# Edits to a nanobody against a bacterial toxin domain

The most distinctive residue of this site is a leucine exposed in a loop of the target and surrounded by acids, so a binder meets grease and negative charge in the same place. The target is a bacterial toxin, possibly one domain of a longer protein, and the starting binder is a nanobody. Every structure and every outcome below was computed, not measured, so whether any of these designs binds in reality is unknown.

Target sequence: MKVHKSALKHGIPEEDSIYAATWALWIEDLDEDSPARQLRLGFDQSGRLLEIVLLVFDSGNELIIHSMKARPHMKNLLP

Starting nanobody: QVKLQESGGGLVQPGESLTLSCAVSVRGIRIDTIGWYRQAPGKQREMVASIFSRGSTIYLDSVKGRFTVSRDNTKNTVKLQMNSLKPEDTAIYYCNAENLSADDDEDYWGQGTQVTVSS

Computed backbone of the complex, before any changes:
């Protein structure tokens, strides 16, 4: 799992984004296209809920392209 | 290019229903969510209901069970069914479209439609 430069603009460290995406509590495909675009909601190691978009390539490689502190209404997706 | 056009607002009595519609025209931009926000005078704009392209929905707690957001892909419209309306629901309702992976975090907004629930 790698982090694209575009995922750094909200000041989320790469390691926090990787942690939250790896242990995400919510995963949803945003479309049916390839590579797959997924929304993931997960906590980082400091307890922040992150709102993450990542690509899943046919190879199985994963690339985080967006990462930010989750907006309050996104919490309503969590189980 | 994203164009959003709201309709269906009006003046109603408490307990009545309204249906808002948002005509959505999207070109060259990927949209992940379409939703409804509202703003009452002197208050901050708040998310009311949102629908994802694959059908998941989010609601503001105070409208859950009364409001339903739905999508008609054949007509490129998103509807907000508002039941059991209360004076507290009085606001300008805005259609919003969003790309969750956009670098600029740009949101697209309609001009708004007024909903007034008289006491």
């Amino acid at each position: 799992m790698k982090v694209h430069k575009s995922a750094l603009k909200h000041g989320i460290p790469e390691e926090d984004s990787i942690y939250a995406a790896t242990w995400a509590l919510w995963i949803e495909d945003l479309d049916e296209d390839s590579p797959a675009r997924q929304l993931r909601l997960g906590f980082d190691q400091s307890g922040r809920l992150l709102e993450i978009v990542l690509l899943v390539f046919d190879s199985g490689n994963e690339l985080i392209i967006h990462s930010m502190k989750a907006r309050p209404h996104m919490k309503n997706l969590l189980p | 290019q994203v164009k959003l056009q709201e309709s269906g607002g009006g003046l109603v009595q408490p307990g009545e229903s309204l249906t808002l519609s948002c005509a959505v025209s999207v070109r060259g931009i990927r949209i992940d969510t379409i939703g409804w926000y509202r703003q009452a005078p002197g208050k901050q704009r708040e998310m009311v209901a949102s629908i994802f392209s694959r059908g998941s929905t989010i609601y503001l707690d105070s409208v859950k069970g009364r409001f339903t957001v739905s999508r008609d892909n054949t007509k490129n419209t998103v509807k907000l069914q508002m039941n059991s309306l209360k004076p507290e629901d009085t606001a300008i309702y805005y259609c919003n479209a969003e790309n969750l992976s956009a670098d600029d975090d740009e949101d697209y907004w309609g001009q708004g439609t007024q909903v007034t629930v008289s006491s």

Residues are numbered sequentially along each chain as shown, not by an antibody numbering scheme.

The leucine is the target's L30, flanked by D29, D31, E32 and D33. In the starting model, the binder's F52 covered L30 together with the target's L39 and L77, while R54 formed a salt bridge with E32. Basic residues lay elsewhere on the target: R37 faced the binder's D32, R71 faced E98, and K9 faced D105. Each round below compared its swaps with the template, meaning the best design up to that point.

## Round 1: S53R

S53R put an arginine in place of a serine in CDR2. The swap was predicted to boost binding, and it became the template. The serine's side chain had hydrogen-bonded to the backbone of the target's L30. The arginine made only light contact with L30 and D31, so the model showed no strong new bond. A likely reason for the gain is charge, since a positive side chain suits this acidic loop.

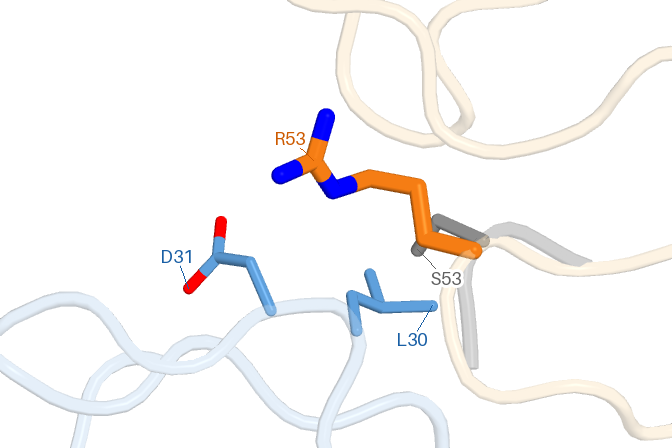
S53R in close-up, with the old side chain in gray, the new one in orange, and the target's L30 and D31 in blue. Here and below, any dashes link polar atoms that lie close in one sampled model; a bond that most other predictions lack is treated as absent in the text.

## Round 2: L100Y + D107Q

Both swaps fell in CDR3: L100Y brought in an aromatic ring with a hydroxyl, and D107Q removed a negative charge. Together they came out behind in the prediction, and the S53R template stayed. Y100 reached the target's L30, L39 and V53, and its backbone bonded to R37 where that of L100 had bonded to H66. Q107 only grazed R71. Meanwhile the binder's S101 lost its hydrogen bond to R37 and its contact with V53, which may account for the drop. The round cannot say which swap was responsible.

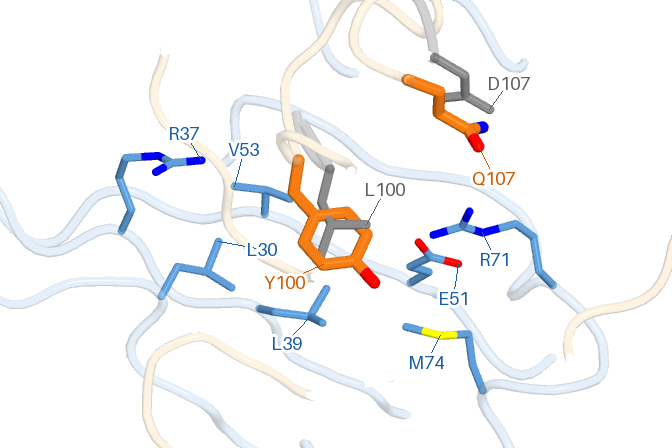
L100Y and D107Q beside the target's L30, R37, L39, E51, V53, R71 and M74.

## Round 3: L100Y + D105I

L100Y was tried again, this time with D105I, which exchanged an acid for a greasy side chain in CDR3. The pair was predicted to boost binding and became the template. Y100 now touched the target's L30, L39, E51 and V53, and its side chain hydrogen-bonded to E51 and R71. I105 lay against R71, whereas D105 had made no lasting contact in the template. The binder's R30 and S101 both lost contacts with R37. Tyrosine probably suits this mixed patch because it offers both a ring and a polar group, though the share owed to I105 is unresolved.

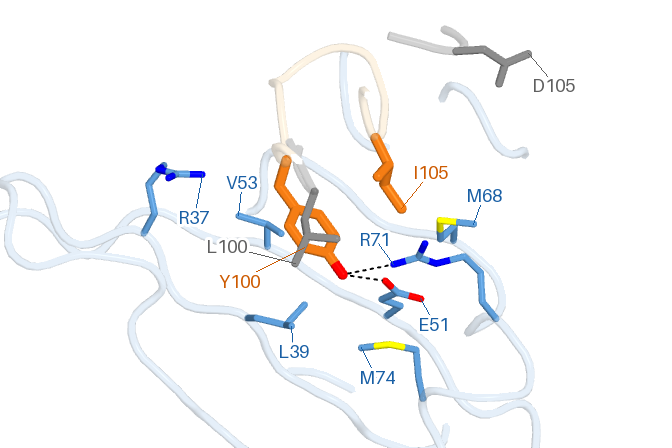
L100Y and D105I beside the target's R37, L39, E51, V53, M68, R71 and M74.

## Round 4: T33V + N99R

T33V changed a CDR1 residue that did not touch the target, and N99R placed a positive charge in CDR3. This combination came out ahead in the prediction and was carried forward. V33 made no contact either, and R99 lost even the slight touch that N99 had made on the target's R37. The binder's R30 also gave up its salt bridge with D31, and D104 its hydrogen bond to H10. The contacts therefore do not explain the improvement.

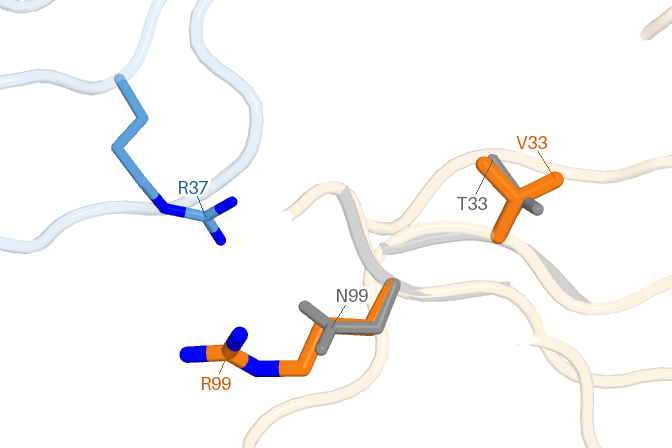
T33V and N99R, with the target's R37.

## Round 5: F52W + A102L

F52W enlarged the aromatic side chain at the centre of CDR2, and A102L enlarged a small one in CDR3. Binding was predicted to diminish sharply, so the template was unchanged. W52 still covered the target's L30, L39 and L77 and added M74, while L102 settled against I65. However, the binder's R53 lost both its contact with D31 and its salt bridge with E32. The added bulk may have shifted the loops enough to cost those charged contacts, but the two swaps were not separated.

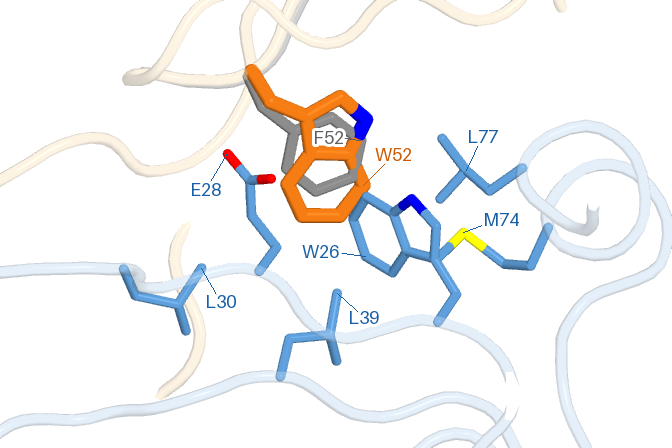
F52W beside the target's W26, E28, L30, L39, M74 and L77.

## Round 6: Y59L

Y59L replaced an aromatic residue at the end of CDR2 with a smaller, greasy one. The prediction was essentially level, and the template stayed. Y59 had met the target's N76 through a hydrogen bond from its backbone, and L59 kept that bond. This probably explains the flat result, because the side chain was not making the contact.

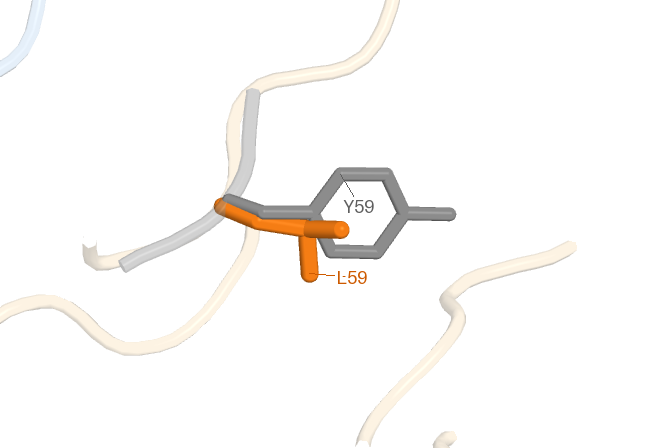
Y59L in close-up, where no target residue lies close enough to be drawn.

## Round 7: E98Y + A102G

E98Y exchanged an acid for an aromatic residue at the start of CDR3, and A102G trimmed a small side chain to none. The pair was predicted to diminish binding and was not kept. E98 had formed a salt bridge with the target's R71; Y98 still touched and hydrogen-bonded to R71 but carried no charge to pair with it. G102 kept only faint contact with I65 and H66, and the neighbouring D103 lost its backbone bond to K9. The missing charge is a plausible cause, though A102G may have contributed.

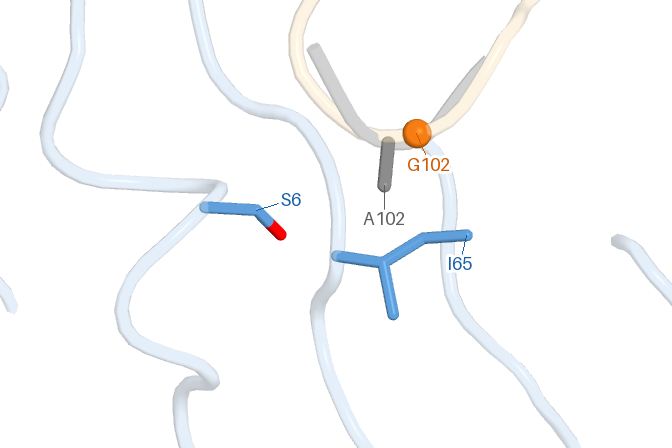
A102G beside the target's S6 and I65.

## Round 8: R30T + S56P

R30T removed a positive charge from CDR1, and S56P put a rigid, greasy residue in CDR2. The two swaps came out ahead in the prediction and formed the new template. R30 had salt bridges with the target's E32 and D33, while T30 made only light contact with D31, D33 and R37. S56 had hydrogen-bonded to E28; P56 instead lay against W26 and E28. Proline's nonpolar surface probably suits the tryptophan, but the round does not show how much each swap contributed.

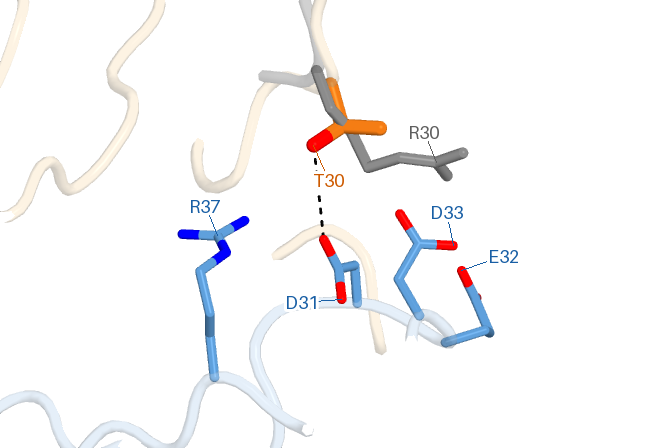
R30T beside the target's D31, E32, D33 and R37.

## Round 9: D104G

D104G removed an acidic side chain from CDR3. It made almost no difference to predicted binding, and the template stayed. D104 had formed a salt bridge with the target's K9, whereas G104 only brushed K9 and H66. Elsewhere, the side chains of the binder's R53 and R54 gained hydrogen bonds to the backbone of L30 and D29. Those gains may have offset the lost salt bridge.

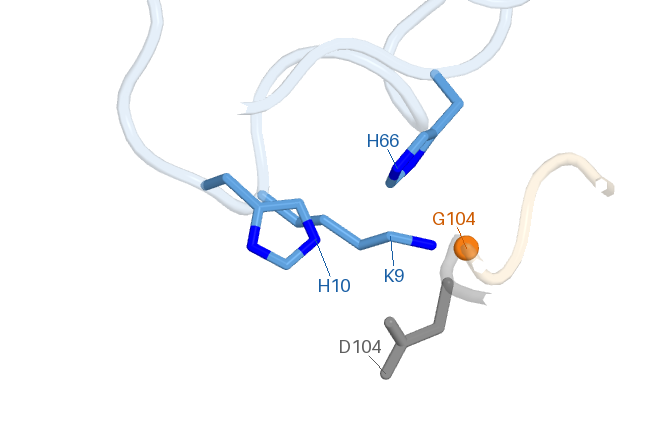
D104G beside the target's K9, H10 and H66.

## Round 10: A102I + D103W

Two neighbouring CDR3 residues grew much larger: alanine became isoleucine in A102I, and aspartate became tryptophan in D103W. Predicted binding diminished, and neither swap was carried forward. The backbone bonds survived, from residue 102 to the target's S6 and from residue 103 to K9. What disappeared was the contact of the binder's R53 with D31 and its salt bridge with E32. Losing that charge pairing is a possible reason, and the effects of the two swaps remain entangled.

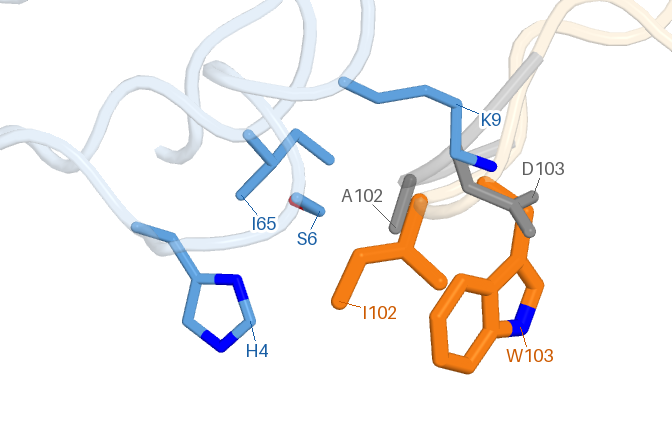
A102I and D103W beside the target's H4, S6, K9 and I65.

## Round 11: R54Y + D104S

R54Y replaced a CDR2 arginine with an aromatic residue, and D104S replaced a CDR3 acid with a small polar one. The prediction barely moved, so the template was retained. R54 had salt bridges with the target's E28 and E32; Y54 kept contact with D29 and D31 but lost both. S104 no longer paired with K9, although the adjacent D103 moved against that lysine. So much lost charge pairing might have been expected to cost more, and the contacts do not explain why it did not.

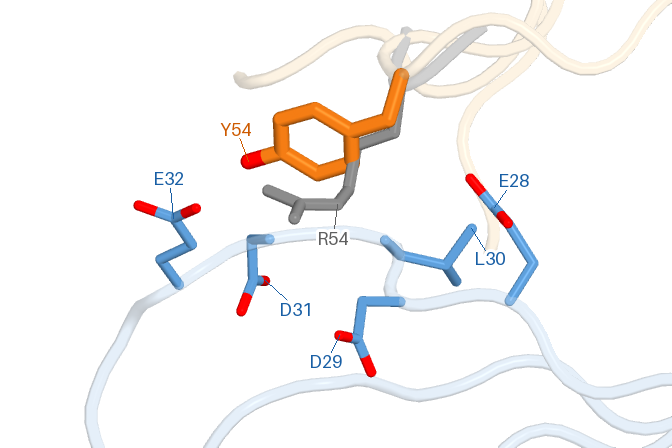
R54Y beside the target's E28, D29, L30, D31 and E32.

## Round 12: R53P + I105P

This round placed a proline in each of two loops, R53P in CDR2 and I105P in CDR3. Together they were predicted to diminish binding severely, and the template stayed. P53 rested on the target's L30 but gave up R53's salt bridge with E32. P105 still touched R71 and added M68, so little seemed lost there. The missing positive charge at position 53 is the likelier cause, although the swaps were not tested apart.

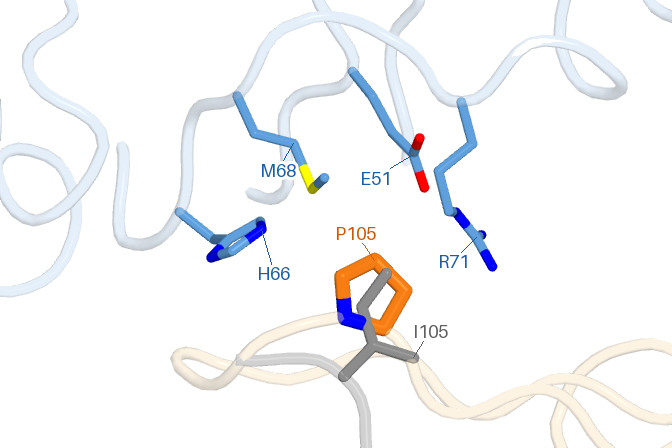
I105P beside the target's E51, H66, M68 and R71.

## Round 13: E98D + D104S

E98D kept the negative charge but shortened the side chain, and D104S returned with it. The pair came out far behind in the prediction and was dropped. D98 still formed a salt bridge with the target's R71, and the backbone of S104 bonded to H66. D103 gained a salt bridge with K9 but lost its backbone bond there, and the binder's I58 lost H73. Since D104S had been harmless alongside R54Y, suspicion falls on the shorter acid, but no round isolated it.

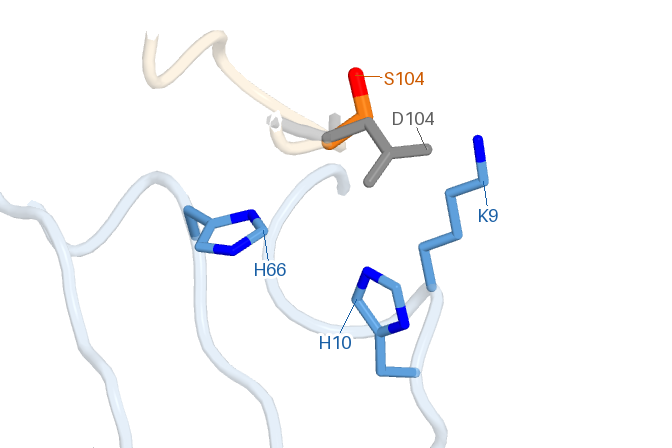
D104S beside the target's K9, H10 and H66.

## Round 14: F52W + P56L

F52W came back, paired with P56L, which exchanged a CDR2 proline for a more flexible greasy residue. Predicted binding fell steeply, and the template did not change. W52 touched the target's L30, L39 and M74 but not L77. L56 kept W26, lost E28 and took up L77. As in the earlier F52W round, the binder's R53 lost D31 and its salt bridge with E32. Tryptophan's size may again be the problem, with P56L a possible contributor.

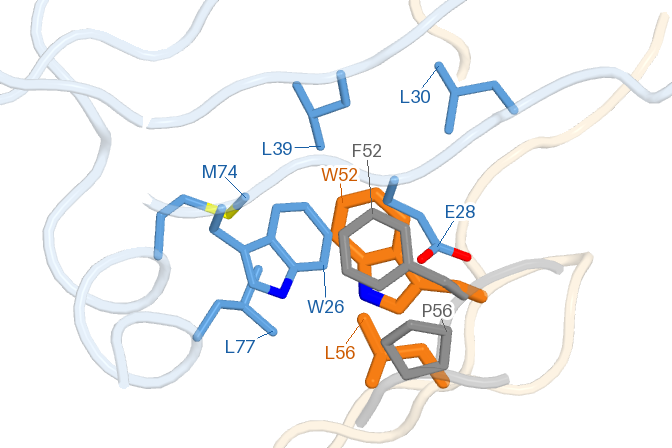
F52W and P56L beside the target's W26, E28, L30, L39, M74 and L77.

## Round 15: R99S

R99S exchanged a positive CDR3 side chain for a small neutral one. On its own, this swap was predicted to diminish binding, and R99 was kept. R99 had sat near the target's R37, a pairing of like charges, and S99 touched nothing. Relieving that repulsion might have been expected to help. The binder's D104 also lost its salt bridge with K9, but D104G had already removed that bond without harm, so the contacts leave the result unexplained.

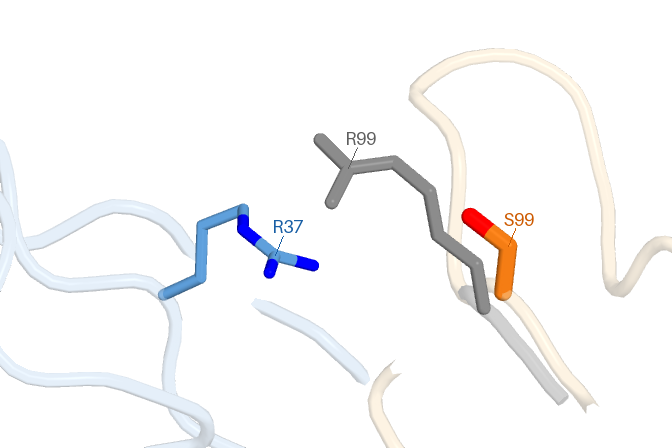
R99S, with the target's R37.

## Round 16: R53N + Y100M

R53N removed a positive charge from CDR2, and Y100M replaced the CDR3 tyrosine with a flexible, greasy residue. The result was a large predicted loss, and the template stayed. N53 made only slight contact with the target's L30 and D31, without R53's salt bridge to E32. M100 kept L30, L39 and the backbone bond to R37 but lost V53 and E51, along with the side-chain hydrogen bonds to E51 and R71. Methionine has no hydroxyl to replace them, which probably hurt, though the R53N share is unknown.

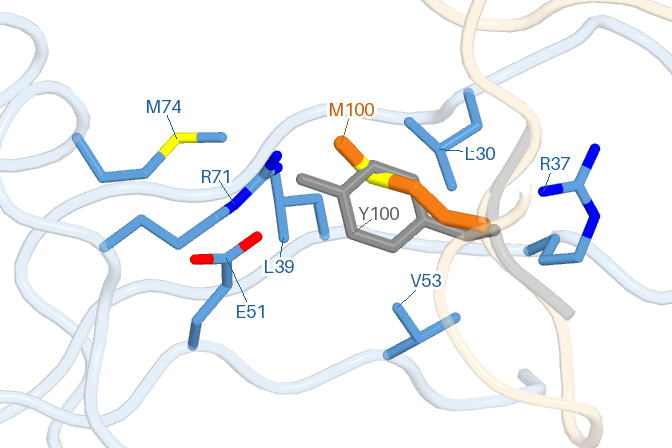
Y100M beside the target's L30, R37, L39, E51, V53, R71 and M74.

## Round 17: R54H + I105E

R54H put a smaller ring in place of a CDR2 arginine, and I105E put an acid where a greasy CDR3 residue had been. The pair came out far behind in the prediction and went no further. H54 hydrogen-bonded to the target's E28 and to the backbone of D29, and touched L30, but R54's salt bridges were gone. E105 made no lasting contact, even though R71 had been I105's partner. The loss of that contact may matter most, but the two effects cannot be divided.

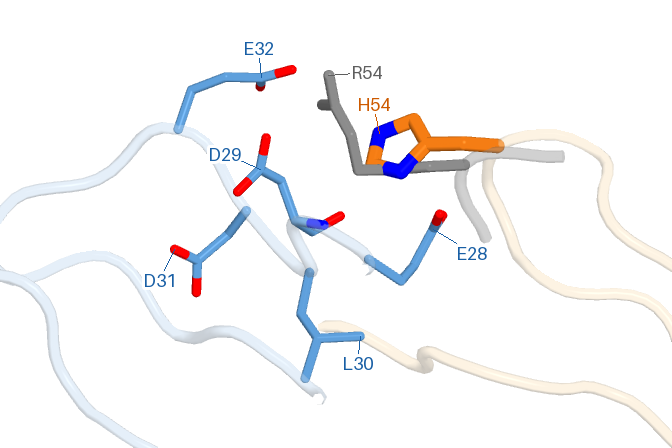
R54H beside the target's E28, D29, L30, D31 and E32.

## Round 18: I34M + D104G + D107Q

I34M altered a CDR1 residue with no target contact, while D104G and D107Q each removed a negative charge from CDR3. The trio was predicted to boost binding and replaced the template. M34 made no contact, G104 only skimmed the target's K9 and H66, and Q107 did the same to R71. The binder's I58 gained N76, and the backbone of A102 bonded to K9, while R54 lost L30 and D31. D104G alone had changed nothing, so the gain came from the other swaps or from the combination; the contacts do not show which.

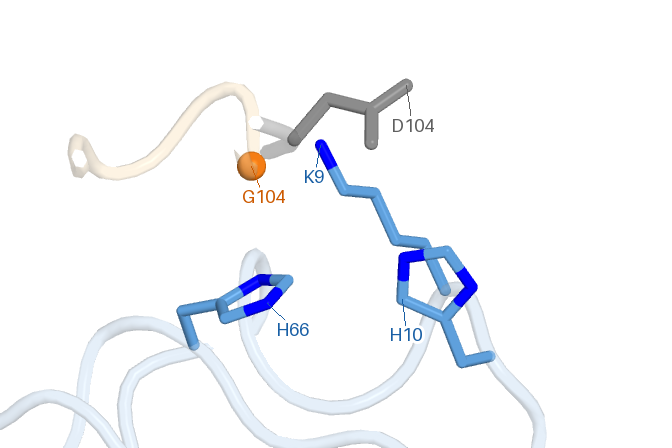
D104G beside the target's K9, H10 and H66.

## The final design

The design from this last round was the best overall, with predicted binding far stronger than the starting nanobody's. It carries R30T, T33V, I34M, S53R, S56P, N99R, L100Y, D104G, D105I and D107Q.

Final nanobody: QVKLQESGGGLVQPGESLTLSCAVSVRGITIDVMGWYRQAPGKQREMVASIFRRGPTIYLDSVKGRFTVSRDNTKNTVKLQMNSLKPEDTAIYYCNAERYSADGIEQYWGQGTQVTVSS

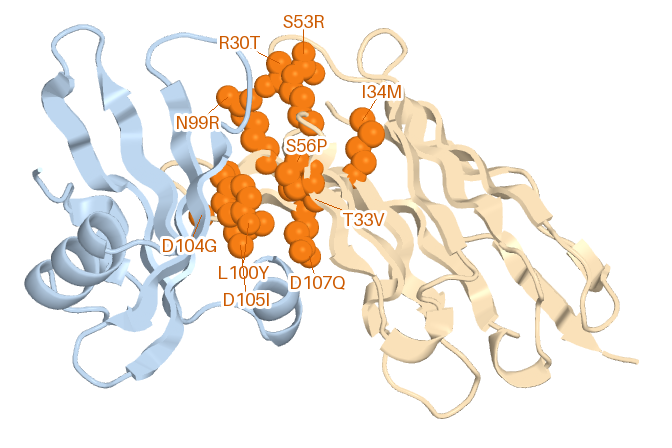
The whole final complex, with the target in pale blue, the binder in pale orange, and the side chains that differ from the start as orange spheres.

## What this target wants from a binder

The predictions favor a binder that meets the acidic loop with positive charge and the greasy surface beside it with well-fitted nonpolar side chains. Arginine at 53 has the clearest support: S53R helped alone, and both later replacements came with large losses, though in pairs. Position 54 looks more forgiving. Its arginine pairs with E32 in the final model, but tyrosine was tolerated alongside D104S, and the histidine result is clouded by I105E.

Phenylalanine at 52 covers W26, L30, L39 and L77 in the final model. Tryptophan there is best avoided, since both pairs containing it fell far behind. Proline at 56 suits W26 and E28, although its benefit was never separated from that of R30T.

In CDR3, the predictions favor glutamate at 98 facing R71, as neither tyrosine nor the shorter aspartate served in the pairs tried. Tyrosine at 100 can bridge L30, L39 and V53 while bonding to E51 and R71, but it paid off only with the right companion swaps. Isoleucine at 105 is preferred over proline or glutamate, again on paired evidence. Arginine at 99 is favored by a direct test, for reasons the contacts do not reveal.

Position 102 is best left as alanine, because glycine, leucine and isoleucine all appeared in losing pairs. Positions 59 and 104 tolerate change: Y59L and D104G were each neutral alone. The general caution is against extra bulk in tightly packed loops, and against giving up the positive charge at 53 that answers the target's acids.